# Reading a minibinder's interface with a DUF4352 protein

## The starting design

The starting design is a 67-residue minibinder that sits against a strand of its target, a DUF4352 domain-containing protein from *Microbacterium keratanolyticum*.

Target: MTAQTWLRRAAPWAGAAVLLVAAWGVGVATPPEYAIEPAHVVTAQIGEEAGGRNIVATVTDVRAARGASTPTWQAPGTWLVVDLDAAAVVSSAAGLRGVTLQIGDLTFRASERMESFFGQRLVAGVPRSGSVAFELPEGALTGTAVLSFSTGSDTRGDSVIQVPIDLDALPVAADAELLPNGWSAR

Starting binder: QPKKKYYQYDPDGDFWEYDEDDYDYFYDNIYPDYYDYRYDNFDDYRNSPYYRRLKRFFRRHFRLVPQ

Backbone model:
Amino acid sequence: MTAQTWLRRAAPWAGAAVLLVAAWGVGVATPPEYAIEPAHVVTAQIGEEAGGRNIVATVTDVRAARGASTPTWQAPGTWLVVDLDAAAVVSSAAGLRGVTLQIGDLTFRASERMESFFGQRLVAGVPRSGSVAFELPEGALTGTAVLSFSTGSDTRGDSVIQVPIDLDALPVAADAELLPNGWSAR
Amino acid sequence: QPKKKYYQYDPDGDFWEYDEDDYDYFYDNIYPDYYDYRYDNFDDYRNSPYYRRLKRFFRRHFRLVPQ
């Protein structure tokens, strides 16, 4: 096996991990004066399972593209499509409603232009699978991003799962097709 | 302290900026009715009063970002 093969398998997540460990240390050490119960942050790499208070999730792939699609929908643009498995920790309590991507000083919410895993109800102990997508302005796919998962806008008593992404390491395809939701949910 | 800013494209392709207070209010008070309708009516939700209420809220409280 060549050094090139090893570098391709390891480099994307290794660089992102180093940067986000440093950023996390600073963020955790600076509690806001409003936070009587600060959000609990759980960091994981792509491919690594992260267990929060209400959601357990594993990001299985991150795909950049100049278009996003489903069997019934398509749009051009700048897209980041995230494939993941997720389950609820507590029965029937959790949904994927707090899904964001931070790039620099900007925070983007997951797209709702298509059917996706975004906003779907999770099942306790039984992982569901699918994709979420972010529609981004041209030129946004650079630097380091932080992907975040939570059950909603109010994180008191909940945790936030965060996954670093090295956007500079992602090849940009012509299209990224969202995976179908892996379970027949209600 | 500076408030966290959020960005999203809406289903019509407009690009919106809003702050954390608007994020919390919208997603607690406006979004749930729209989401429930959209979930049941994915093919036609943009022509609904729920989507019109959502867009009215965006125009009053969010900032449309030039593209």

Below, residues numbered above 67 always belong to the target. On the binder's first strand, Tyr7 forms backbone hydrogen bonds with target Thr107 and Arg109, while Tyr9 and Phe15 rest against Pro137 and its surroundings. The binder's first helix reaches Glu112 through Tyr31 and Arg38.

All structures and outcomes here are computed predictions, not laboratory measurements. Each mutant is compared with the working design, the best one so far.

## F15W + R38Y

Binder Phe15 lies against target Phe108 and Pro137, and Arg38 hydrogen-bonds to the Glu112 backbone. Predicted affinity decreases sharply, and no reliable pose emerges. Tryptophan may crowd the hydrophobic patch, or tyrosine may fail to replace arginine's bond.

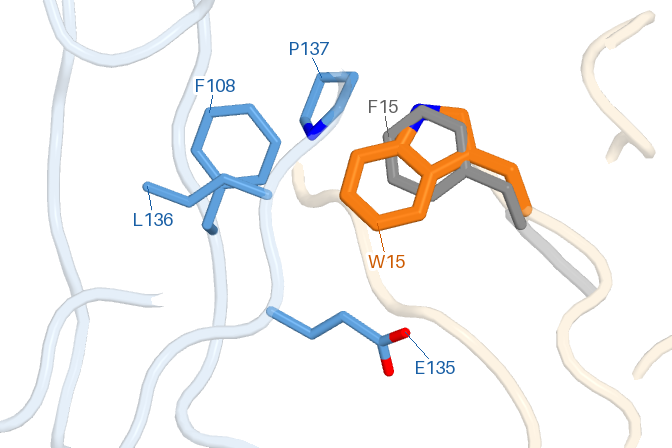
F15W overlaid on the earlier pose near Phe108 and Pro137, with the old side chain gray, the new one orange and target residues blue. Throughout, dashed lines are the polar contacts of just the one model drawn; the text counts only contacts that most of the models share.

## K4S + Y7R + Y23M + Y27M

Lys4 touches target Thr107, Tyr7 covers Leu106 and Phe108, Tyr23 meets Arg109, and Tyr27 grazes Arg97. Predicted affinity decreases, and the binder's placement becomes uncertain. Putting a charge against Leu106 and Phe108 is one plausible cost.

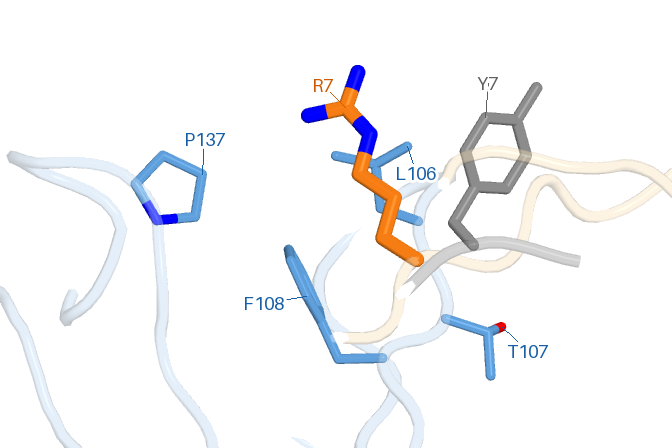
Y7R beside target Leu106, Thr107 and Phe108.

## P11S + F42Y

Both positions lie in loops: Pro11 brushes target Arg113, and Phe42 rests on Met114 and Glu115. Predicted affinity increases, so both changes enter the working design.

Ser11 still makes little contact, but Tyr42 settles against Trp73 and Arg113 and hydrogen-bonds to Trp73. Elsewhere, Tyr18 gains a bond to Arg109 and Tyr35 to Gln120, while Tyr31 loses its bond to Glu112. Tyr42's hydroxyl may help, as may freeing a loop from proline.

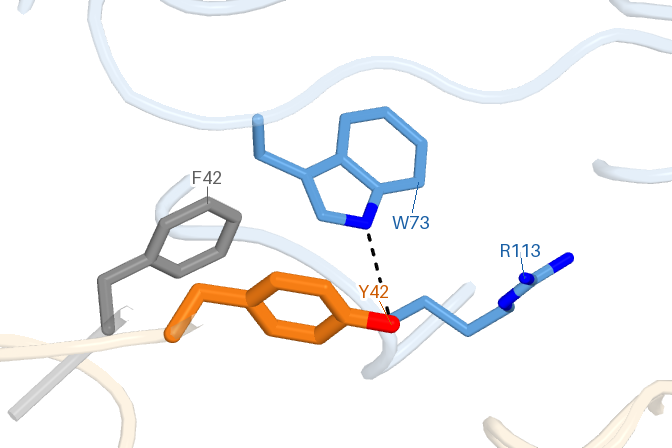
F42Y near target Trp73 and Arg113, with the old binder overlaid on the new pose.

## Y31F

Tyr31, on the first helix, leans on target Glu112. Removing its hydroxyl decreases predicted affinity. The binder shifts, Phe31 meets Phe118 instead, and the hydrogen bonds to Gln120 and Trp73 disappear. In this setting, the new aromatic contact apparently cannot repay those losses.

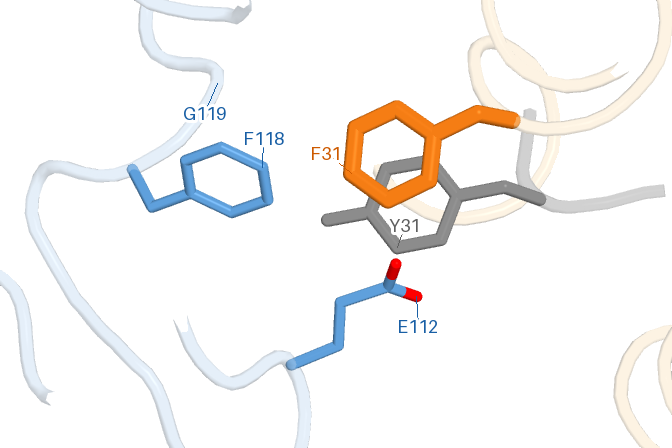
Y31F among target Glu112, Phe118 and Gly119.

## D28K + Y42W

Helix residue Asp28 forms a salt bridge with target Arg97, and Tyr42 bonds to Trp73. This pair decreases predicted affinity. In a shifted pose, Lys28 finds no steady partner, and Trp42 touches Trp73 without a hydrogen bond. Either lost interaction could matter, as could placing lysine near a positive arginine.

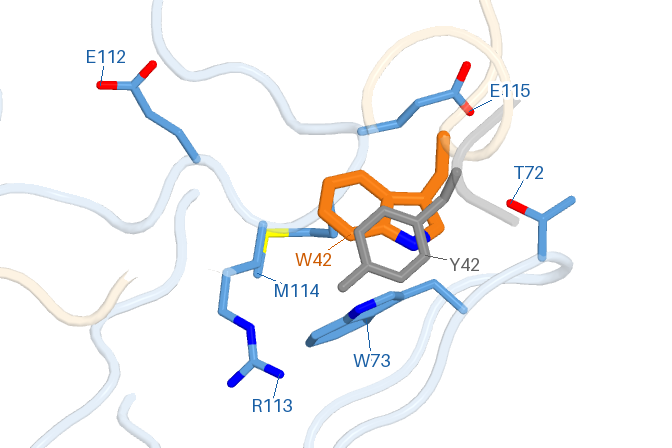
Y42W near target Trp73, Arg113 and Met114.

## Y6F + F26Y + Y27Q + Y31F

Strand residue Tyr6 contacts target Thr100, Thr107 and Arg109. Along the helix, Phe26 grazes Glu112, Tyr27 lies on Arg97, and Tyr31 on Glu112. Predicted affinity increases, and all four changes are kept.

The binder repositions, and Phe6 retains both threonine contacts. Tyr26 hydrogen-bonds to Glu112, Gln27 bonds to Arg109 and the Arg97 backbone, and Phe31 nestles among Arg97, Glu112, Phe118 and Gly119. Y31F was unfavorable alone, so the new polar contacts may seat its ring differently, or simply outweigh its cost.

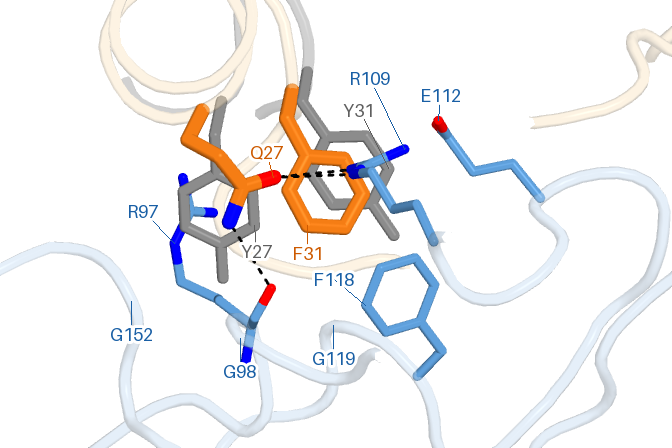
Y31F and Y27Q near target Arg97, Arg109 and Phe118, with the old binder overlaid on the new pose.

## Q8K + D36G

Gln8, on the first strand, lies against target Arg109, while helix residue Asp36 just reaches Gln120. A large decrease in predicted affinity follows, with no dependable pose. Lysine may repel Arg109, and flexible glycine may destabilize the helix.

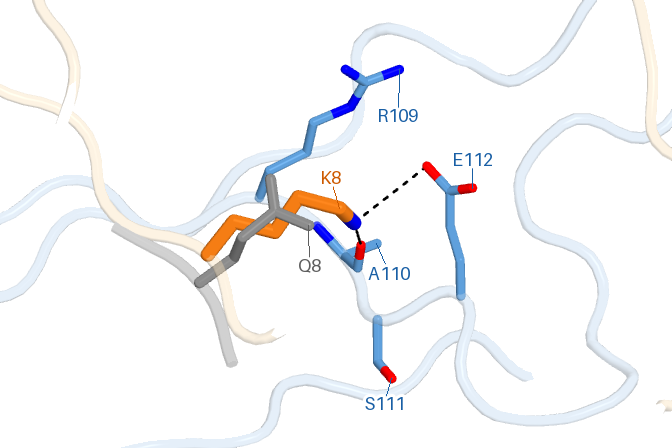
Q8K beside target Arg109 and Glu112.

## Y26F + F31W

Tyr26 touches target Arg109 and bonds to Glu112, and Phe31 occupies the patch around Phe118. Predicted affinity decreases steeply. Phe26 keeps only a glancing contact with Arg109, while Trp31 gains a bond to Glu112 as the binder moves. The missing hydroxyl or the bulkier ring may be responsible; a new hydrogen bond does not guarantee improvement.

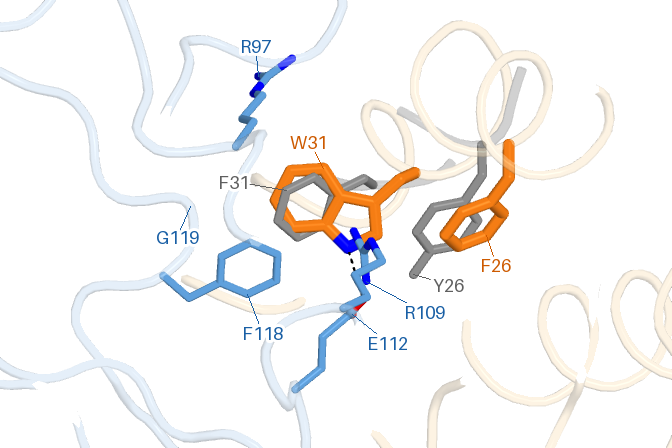
F31W and Y26F among target Arg109, Glu112 and Phe118.

## Q1E + Y7W + S11V + Y35N

Terminal Gln1 has no steady partner, and Tyr7 pairs with the target strand. Ser11 bonds through its backbone to Arg113, and helix residue Tyr35 rests on Gly119. Together these changes greatly decrease predicted affinity.

Trp7 preserves the strand pairing, but the pose moves and Phe15 leaves Pro137. Val11 touches Arg113 without the bond, and Asn35 only skims Gln120. Extra bulk at position 7 may displace the binder, though its effect is not isolated.

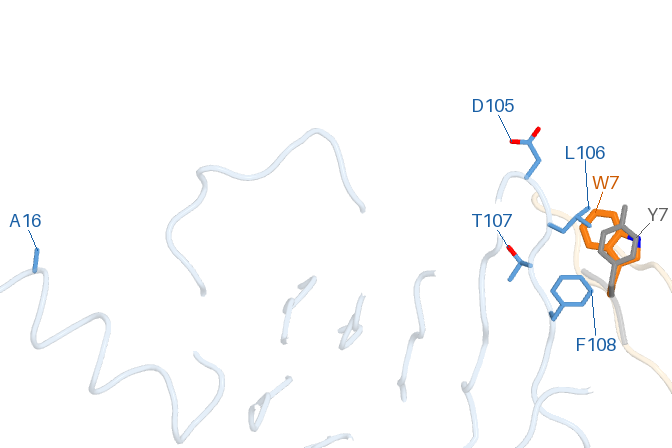
Y7W against target Leu106, Thr107 and Phe108.

## K5Q + S11R

Strand residue Lys5 lightly touches target Thr107, and Ser11 has its backbone bond to Arg113. Predicted affinity decreases. Gln5 adds backbone pairing with Thr107, but the binder shifts and Tyr26 loses its packing against Glu112. Arg11 now lies against Arg113, where like charges may be costly.

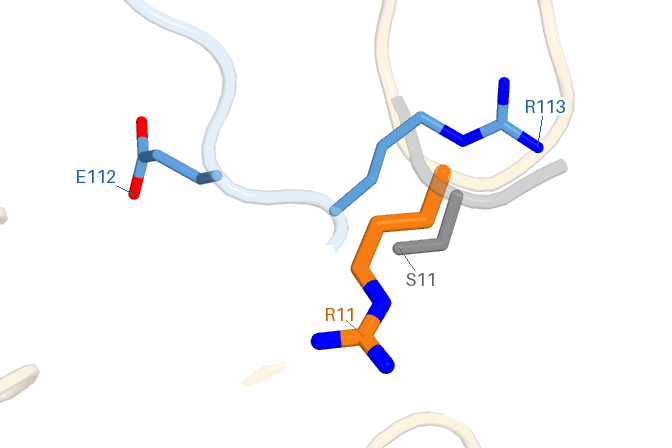
S11R near target Glu112 and Arg113.

## S11A

This change removes the hydroxyl from Ser11, whose backbone bonds to target Arg113. Predicted affinity increases, and Ala11 joins the working design.

Alanine hardly touches Arg113, so local contacts do not explain the gain. Farther away, Tyr26 gains a hydrogen bond to Arg109 and Tyr45 to Glu112, suggesting an indirect benefit.

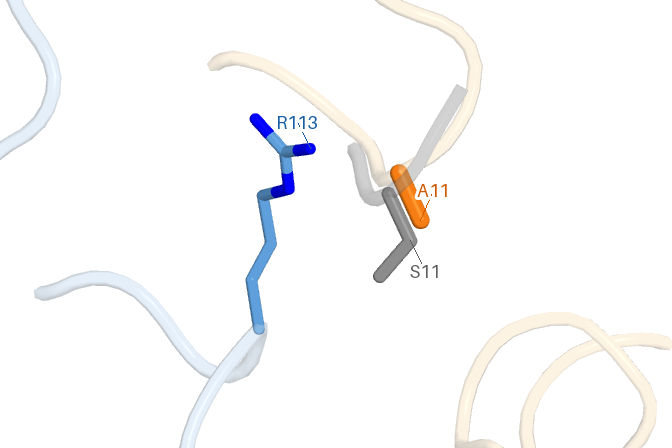
S11A beside target Arg113.

## Y9L + D28N + P32K + Y35R

Tyr9 spans target Glu135, Leu136 and Pro137. On the helix, Asp28 now bonds to Ser153, Pro32 has no steady contact, and Tyr35 skims Gly119 through Arg121. Predicted affinity decreases markedly, leaving the pose unresolved. Leucine may cover too little of Tyr9's patch, and two added positive charges may suit this arginine-rich surface poorly.

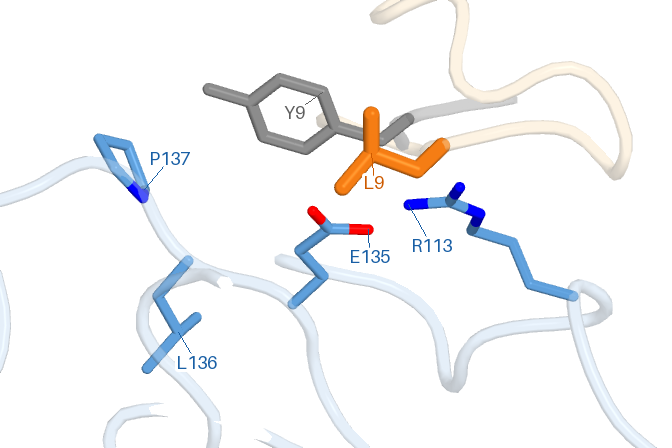
Y9L near target Glu135, Leu136 and Pro137.

## K5R + F31L

Lys5 brushes target Thr107, while Phe31 contacts Arg97, Arg109, Glu112, Phe118 and Gly119. The result is a large decrease in predicted affinity.

Arg5 remains peripheral, but Leu31 only grazes Arg109 and Glu112, and the helix loses its bonds to Ser153 and the Arg97 backbone. This pattern suggests that the broad, flat ring helps seat the helix, although K5R could contribute to the decrease.

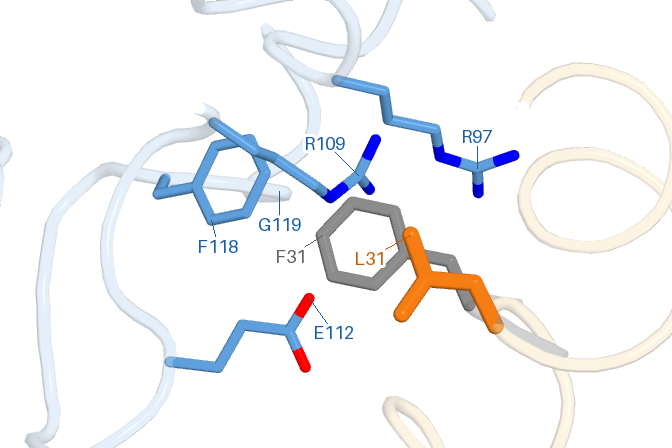
F31L among target Arg97, Arg109, Glu112 and Phe118.

## F6G + Q27R + Y34T + R38Y

Phe6 rests on target Thr107, and Gln27 bonds to Arg97 and Arg109. Farther along the helix, Tyr34 and Arg38 bond to the backbones of Met114 and Glu112, respectively. Predicted affinity decreases sharply, and the binder cannot be placed reliably. Glycine may loosen the strand, Arg27 may repel the target's arginines, and both bonds farther along are at risk.

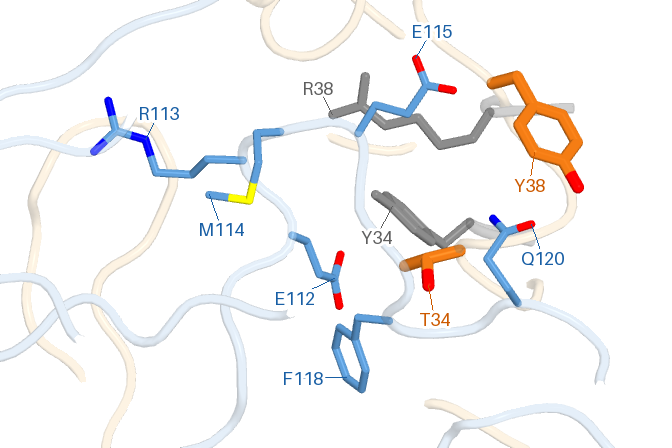
R38Y and Y34T overlaid on the earlier pose near target Glu112 and Met114.

## Y18W + Y26E + Q27E + Y50L

Tyr18, on the second strand, grazes target Arg109, to which Tyr26 and Gln27 both bond. Tyr26 and the second helix's Tyr50 bond to Glu112. Here predicted affinity decreases greatly, with no trustworthy pose. Glutamates might seem suited to the nearby arginines, but when charged they cannot donate hydrogen bonds and may repel Glu112. Leu50 also lacks a donor group.

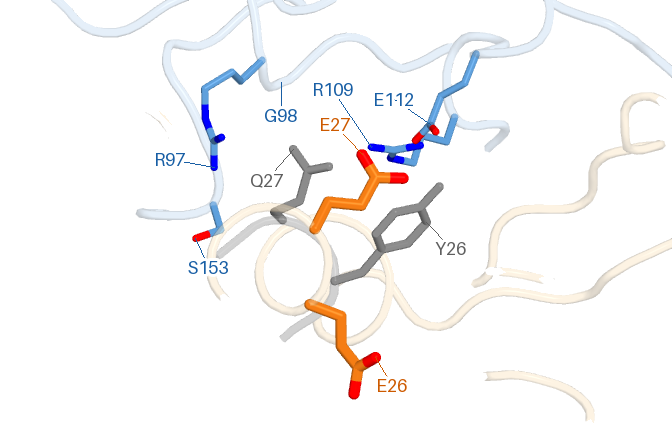
Q27E and Y26E overlaid on the earlier pose near target Arg97, Arg109 and Glu112.

## The final design

The best design carries Y6F + P11A + F26Y + Y27Q + Y31F + F42Y. Its predicted affinity is far above that of the starting design, and its interface is modelled with confidence.

Final binder: QPKKKFYQYDADGDFWEYDEDDYDYYQDNIFPDYYDYRYDNYDDYRNSPYYRRLKRFFRRHFRLVPQ

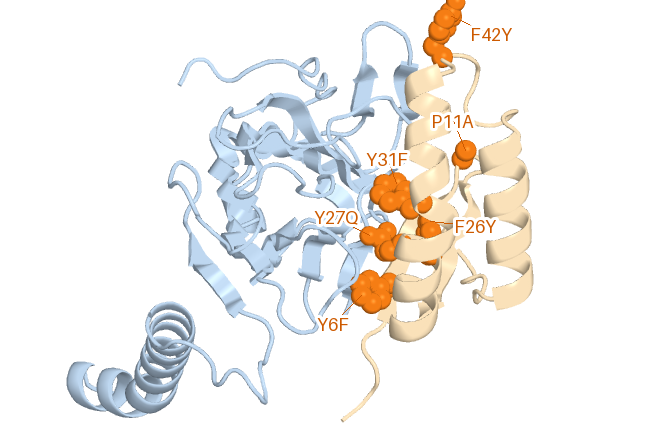
The final complex, with the target pale blue, the binder pale orange and side chains that differ from the start as orange spheres.

## What this target wants

The predictions favor a binder strand paired with target Thr107 and Arg109, with aromatic Tyr7, Tyr9 and Phe15 covering the surface around Leu106, Phe108 and Pro137.

On the first helix, they favor neutral hydrogen-bonding side chains, Tyr26 and Gln27, facing the target's mixed charges at Arg97, Arg109 and Glu112. In that company, Phe31 suits the patch beside Phe118. Binder Tyr34, Arg38, Tyr45 and Tyr50 gather around Glu112, and at loop position 11 alanine is preferred to serine.

Most changes came in groups, so individual warnings are tentative. The predictions argue against new positive charges near the target's arginines, glutamates at binder positions 26 and 27, tryptophan at 7, 15, 31 or 42, and leucine in place of the rings at 9 and 31.